# Tuning a minibinder against the SMARCAL1 ATP-binding domain

The chemical problem at this site is to satisfy an exposed strand edge, which needs backbone hydrogen bonds, while covering a greasy helical surface bordered by charged residues. The target is the helicase ATP-binding domain of human SMARCAL1 (SWI/SNF-related matrix-associated actin-dependent regulator of chromatin subfamily A-like protein 1), and the binder has 68 residues. All structures and binding outcomes here are computed predictions, unsupported by experiment.

Target: NFAIAKGGRLLLADDMGLGKTIQAICIAAFYRKEWPLLVVVPSSVRFTWEQAFLRWLPSLSPDCINVVVTGKDRLTAGLINIVSFDLLSKLEKQLKTPFKVVIIDESHFLKNSRTARCRAAMPVLKVAKRVILLSGTPAMSRPAELYTQIIAVKPT

Starting binder: DRIKSTQMLVQPYEEDGKDYFDIFERERTSSGRERYYHYILREEGDKLVDVSDVNSLPEEVFYAVLLQ

This is the structural model for those sequences.
């Protein structure tokens, strides 16, 4: 796979939303020896992502997946840790322990570099080895809207 | 014939101290036609500049890059 050969830092943008979740899970699973995995998603789809992992990685025990639902939960309690953008901002002190493999769903949430979401996420992305950004934003006709997301996958 | 959907993969690379991004794109039209493109962007200051020679991409190459 070309993405795997290029070191696992990439952006997948698809305005139809088809297949990105599966591709992200497969890419992250290729780097399974480097887990724990961090998955940052909108609050409304945290459990959808949990079910996607169970569906597409059937050897996983449900006990391996930590869905972070409160600011009291630990980001590292599971092999796979699923957190919302808003909770990530509140738990940023826990991010000093680096994750090597990170998935960001709806990476257009990172457009504005001054937001708490972006301030919490960008240091995580800079120290991670594998970064998988997913966006529903339309393609190249609007490259300025994609600038921050494209730059986020740049090697450190 | 209108473009109904796009799918894009962005992969970074570095060459001669400069930062580049391979962009592989699939467009699907309302009639179901699919077209595939490859763009190369270079980071220059706070902008991304298109430095591609040829943008047309064979279907087989797109899926070889995208699929596992």
């Amino acid at each position: 796979n070309f993405a795997i050969a290029k070191g696992g830092r990439l952006l997948l943008a698809d305005d139809m939303g088809l297949g990105k979740t599966i591709q992200a899970i497969c890419i992250a699973a290729f780097y399974r020896k480097e887990w724990p995995l961090l998955v940052v998603v909108p609050s409304s789809v945290r459990f959808t992502w949990e079910q996607a992992f169970l569906r597409w990685l059937p050897s996983l025990s449900p006990d391996c997946i930590n869905v972070v639902v409160t600011g009291k939960d630990r980001l590292t309690a599971g092999l796979i840790n699923i957190v919302s953008f808003d909770l990530l901002s509140k738990l940023e002190k826990q991010l000093k322990t680096p994750f090597k493999v990170v998935i960001i769903d709806e990476s257009h949430f990172l457009k504005n570099s001054r937001t708490a979401r972006c301030r919490a996420a960008m240091p995580v992305l800079k120290v991670a080895k594998r970064v998988i950004l997913l966006s529903g934003t339309p393609a190249m006709s609007r490259p300025a809207e994609l600038y921050t997301q494209i730059i986020a996958v740049k090697p450190t | 014939d209108r473009i109904k959907s796009t799918q894009m993969l962005v992969q970074p690379y570095e060459e001669d101290g400069k930062d580049y991004f391979d962009i592989f794109e699939r467009e699907r039209t309302s009639s179901g036609r699919e077209r595939y493109y490859h763009y190369i962007l270079r980071e220059e200051g706070d902008k991304l500049v298109d430095v591609s020679d040829v943008n047309s991409l064979p279907e087989e190459v797109f899926y070889a890059v995208l699929l596992q």

Initially, the binder's first strand runs along the target's, with binder T6, M8 and V10 pairing with target D15, A13 and L11, respectively. Each mutant is built on the best design so far, the incumbent, and compared with it.

## 1. L41Y

Where L41Y is made, predicted affinity climbs slightly. Binder L41, on the third strand, has no steady target contact, whereas tyrosine reaches target P143. Aromatic rings stack well against proline, which may explain the gain. The swap is carried forward.

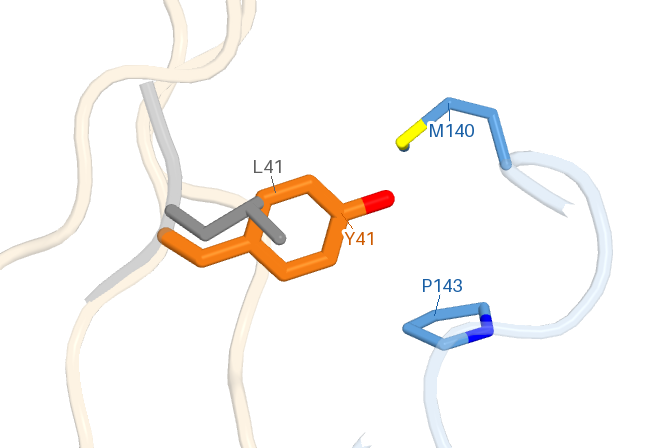
L41Y beside target M140 and P143, with the old side chain gray, the new one orange and target residues blue. Only one of the repeated predictions is pictured each time, with dashes for its possible hydrogen bonds; the discussion ignores those that don't recur across predictions.

## 2. Q7M and M8L

Q7M with M8L versus the incumbent: the predicted advantage goes to the mutant. On the binder's first strand, Q7 lay against target D14, while M7 finds a hydrophobic partner in target L12. Binder M8 touched target A13 and L146, while L8 meets target L11 and P143.

The strand also slides by two residues, so binder K4, T6 and L8 now pair with target D15, A13 and L11. Better hydrophobic matching is plausible, but neither swap can be credited alone. Both stay.

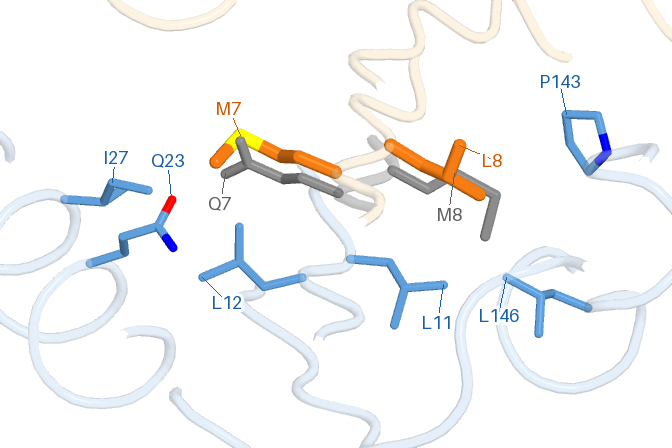
Q7M and M8L, with the old binder overlaid on the new pose, near target L11, L12, Q23, I27, P143 and L146.

## 3. D46K and K47R

Consider D46K with K47R, which is predicted to worsen binding. Binder loop residue D46 hydrogen-bonds through its backbone to target Y147, which K46 only grazes. Binder position 47, on the fourth strand, hardly reaches that tyrosine with either side chain. The lost bond may matter, although the swaps are confounded. Neither is kept.

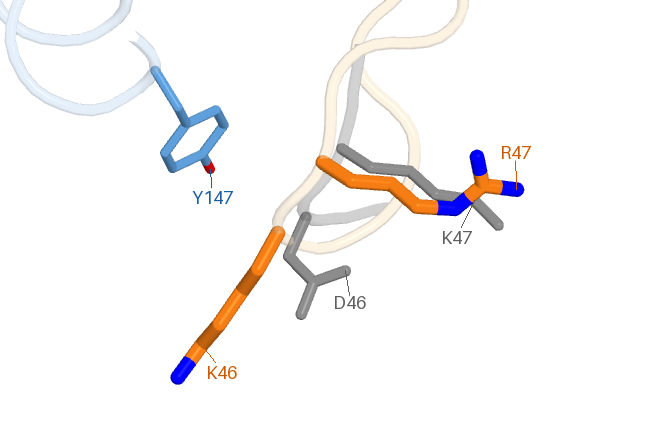
D46K and K47R beside target Y147.

## 4. T6L and L67A

Judged against the incumbent, the T6L and L67A mutant has a looser modelled hold. Binder position 6 still pairs with target A13 and touches target P138, and position 67 on the binder's helix still meets target F30. These contacts don't explain the decline, though elsewhere binder Y41 loses a hydrogen bond to the target's A144 backbone. The incumbent stays.

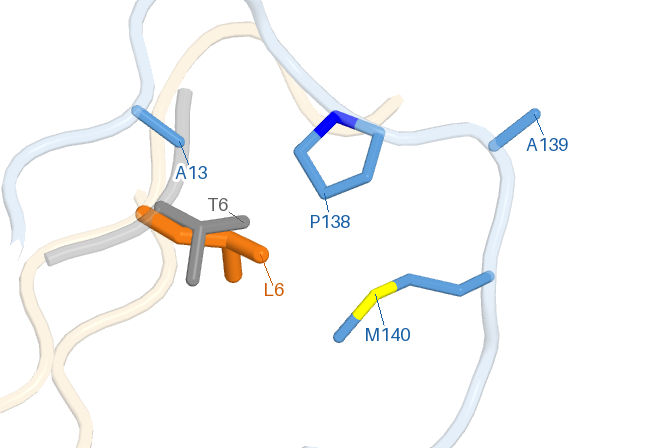
T6L among target A13, P138, A139 and M140.

## 5. S5F and Y39M

Where S5F and Y39M are made, predicted affinity probably slips. Binder S5 rested on target D14, but phenylalanine lies along target A139 to R142. On the binder's third strand, methionine largely gives up Y39's contact with target P143. The pose shifts and the existing backbone pairings of binder K4, T6 and L8 break, perhaps outweighing the new packing. Both swaps are dropped.

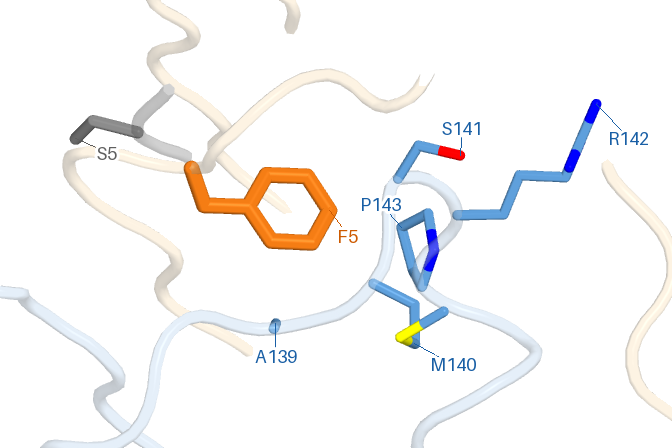
S5F, with the old binder overlaid on the new pose, near target A139 through P143.

## 6. M7R and V10A

M7R with V10A versus the incumbent: the computed advantage goes to the incumbent. Binder position 7 trades packing against target L12 for a salt bridge to target D14 and a hydrogen bond to target Q23. Binder position 10 leaves target R9 and V153 for L11 as the strand resumes its starting register. The new polar bonds may not repay the cost of shedding water, and alanine buries less surface and favors strands less than valine. Neither swap stays.

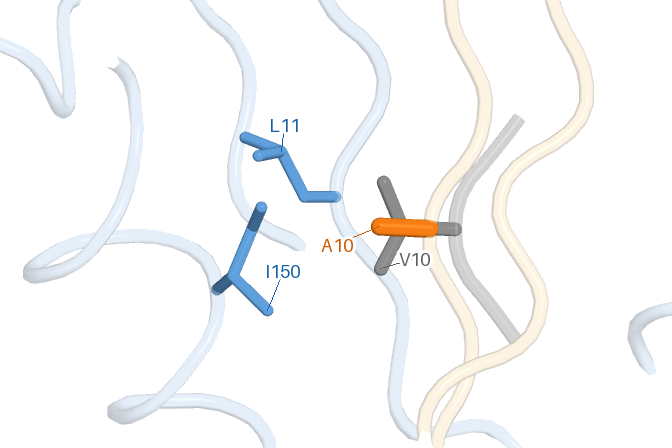
V10A, with the old binder overlaid on the new pose, near target L11 and I150.

## 7. L67A

Consider L67A alone, which is expected to leave binding about the same. Alanine touches target F30 just as leucine did, so bulk seems dispensable at this end of the binder's helix. That points to T6L as the likely liability in mutant 4, perhaps because beta-branched threonine suits a paired strand better. The incumbent keeps L67.

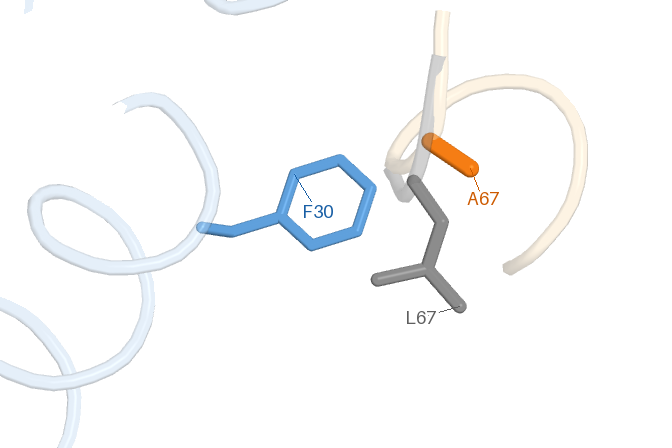
L67A beside target F30.

## 8. E43W

Judged against the incumbent, the E43W mutant's predicted hold is far looser. On the binder's third strand, E43 lies against target I151 and forms a salt bridge with target K154. Tryptophan removes the charge and adds bulk, either of which could be responsible. The mutant cannot be placed reliably, so its contacts are unknown, and it is discarded.

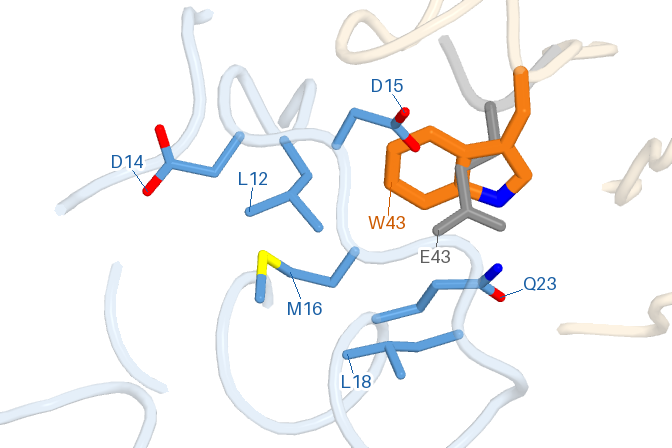
E43W, with the old binder overlaid on the new pose and target L12, D14, D15, M16, L18 and Q23 drawn.

## 9. P12Y and F24V

Where P12Y and F24V are made, computed affinity drops sharply. Binder P12, on the first strand, nestles against target K154 and P155, while binder F24, on the second, has no lasting target contact. No dependable binding mode emerges afterward. Tyrosine might crowd the target loop, or valine might undermine the binder's fold. The pair is dropped.

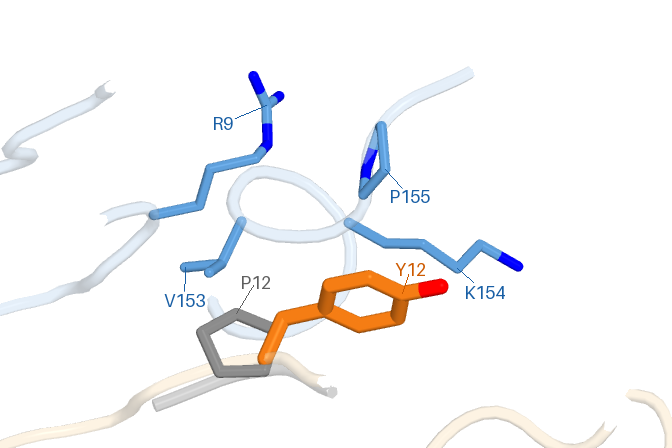
P12Y, with the old binder overlaid on the new pose, near target R9, V153, K154 and P155.

## 10. I23F

I23F versus the incumbent: a predicted tie. On the binder's second strand, isoleucine touches target P143 and I150, whereas phenylalanine retains only I150. The pose shifts, returning binder T6 to target D15. The larger ring apparently brings no net benefit in this setting, and the incumbent stands.

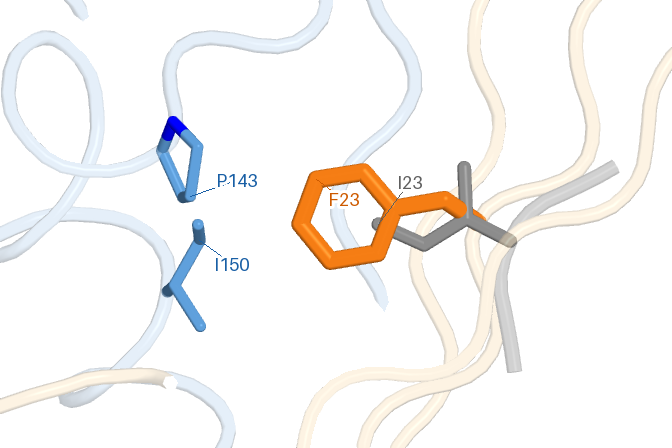
I23F, with the old binder overlaid on the new pose, beside target P143 and I150.

## 11. V10Y and L67I

Consider V10Y with L67I, which worsens modelled binding. Binder Y10 keeps valine's contacts with target R9 and V153 and adds target L10, L11 and I150. Binder position 67 leaves target F30 to touch target A3 and pair with the target's I4 backbone. However, the pose moves, and binder K4 loses its pairing with target D15. Accommodating tyrosine may cost more than it earns, though neither swap is isolated. Neither is kept.

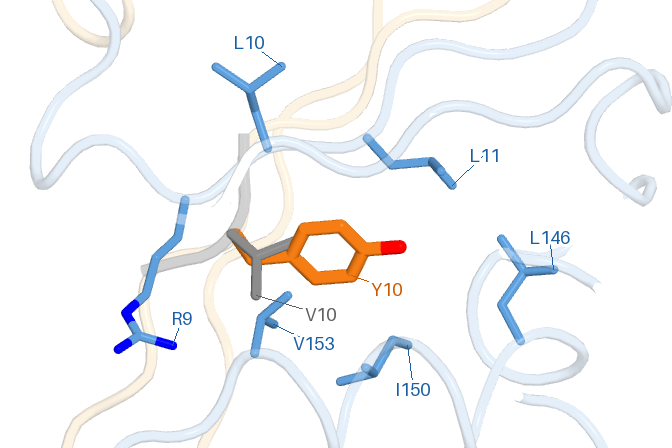
V10Y among target R9, L10, L11, L146, I150 and V153.

## 12. D19S and Y41F

Judged against the incumbent, the D19S and Y41F mutant has a far looser expected hold. Binder D19, on the second strand, forms a salt bridge with target K154, while binder Y41 touches target P143 and A144 and hydrogen-bonds to the latter's backbone. The swaps remove a carboxylate and a phenolic hydroxyl, and either loss could matter. The mutant has no trustworthy pose to inspect and is discarded.

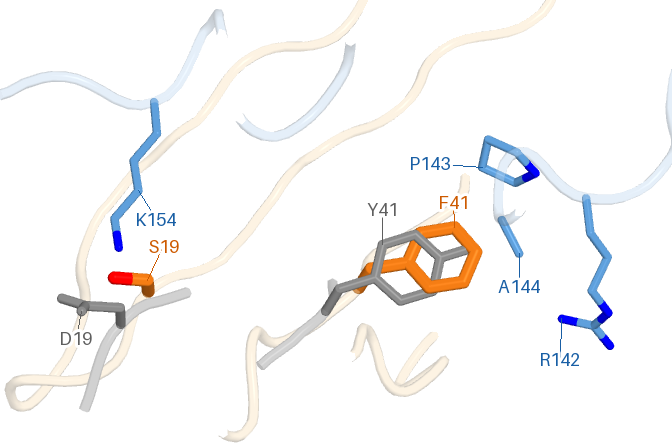
D19S and Y41F with target R142, P143, A144 and K154.

## 13. I23F and E25R

Where I23F and E25R are made, predicted affinity climbs. Binder F23 spans target P143 and I150, as isoleucine did. Farther along that strand, position 25 goes from brushing target P143 to brushing target A139, and the first strand regains its starting register.

Since I23F alone tied against the same incumbent, E25R appears to make the difference, at least alongside F23. Its faint contact doesn't explain why. Both swaps enter the incumbent.

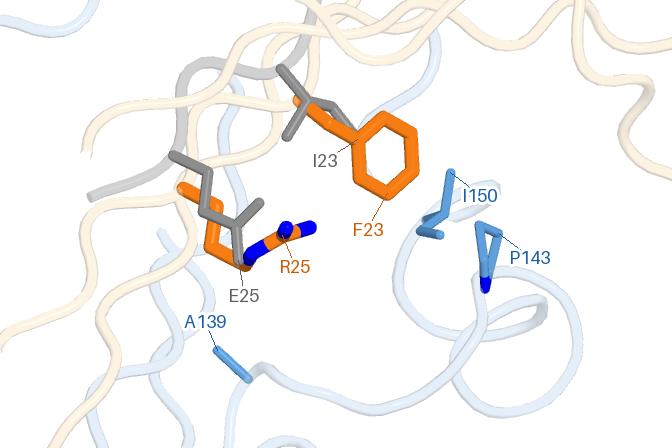
I23F and E25R, with the old binder overlaid on the new pose, near target A139, P143 and I150.

## 14. D46K

D46K versus the incumbent: a tie in computed binding. Either residue in this binder loop merely skims target Y147. It is tempting to blame K47R for mutant 3, but D46 then had a hydrogen bond to lose, which this incumbent lacks. The swap is not adopted.

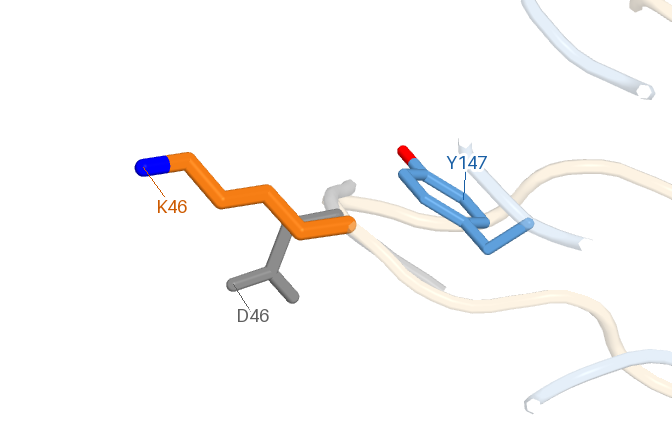
D46K beside target Y147.

## 15. L8I

Consider L8I, which is predicted to weaken binding. Both isomers pair with target A13 and touch target A139, so the local contacts offer no explanation. Elsewhere, binder F23 loses target I150 and binder E43 loses target I151, suggesting that branching nearer the backbone disturbs how the sheet meets the target helix. Leucine stays.

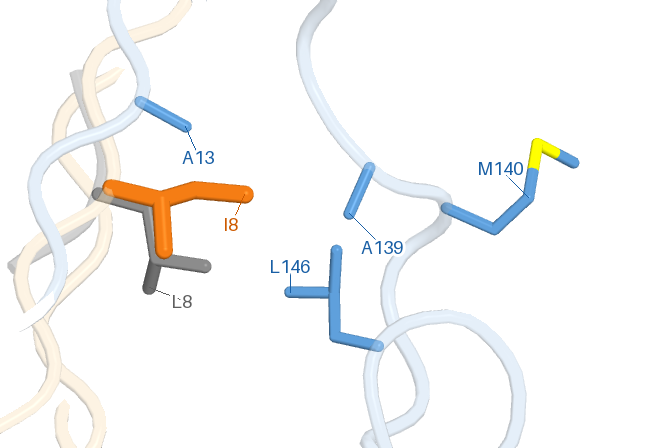
L8I among target A13, A139, M140 and L146.

## 16. F23G

Judged against the incumbent, the F23G mutant's modelled hold is looser. Phenylalanine covers target P143 and I150, while glycine makes no sustained contact, and binder Y41 also loses target P143. Glycine probably leaves this greasy patch uncovered and may loosen the binder's sheet. Phenylalanine stays.

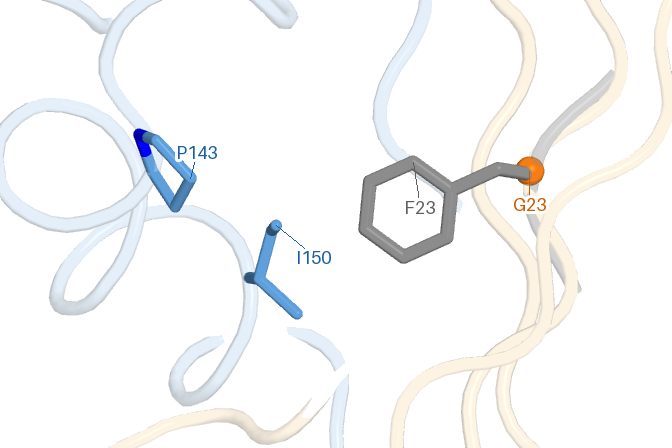
F23G beside target P143 and I150.

## What this target wants

The best design overall is mutant 13, carrying Q7M, M8L, I23F, E25R and L41Y. It is predicted to bind far better than the start, with moderate confidence in the interface.

Final binder: DRIKSTMLLVQPYEEDGKDYFDFFRRERTSSGRERYYHYIYREEGDKLVDVSDVNSLPEEVFYAVLLQ

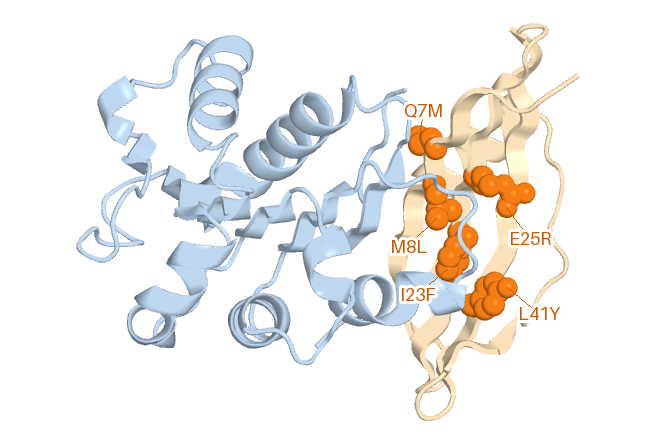
The final complex, with the target pale blue, the binder pale orange and side chains that differ from the start as orange spheres.

The predictions favor a binder strand paired with the target's edge, here through binder T6, L8 and V10 against target D15, A13 and L11. Register alone does not decide the outcome, since improvements appear in both alignments. Threonine at binder position 6, methionine with leucine at 7 and 8, and valine at 10 make the favored combination.

Over target P143 and I150, the predictions favor hydrophobic cover: tyrosine at binder position 41, and isoleucine or phenylalanine at 23, with phenylalanine doing best alongside R25. Near target K154, they favor retaining the binder's acidic D19 and E43 and compact P12, although only E43 was changed alone. Binder positions 46 and 67 tolerate lysine and alanine, respectively, in the backgrounds where each was tried singly.

The predictions argue against tryptophan at binder position 43, glycine at 23, isoleucine at 8 and probably leucine at 6. They also counsel caution with bulky aromatics at 5 or 10, where extra packing came with disturbed backbone pairing.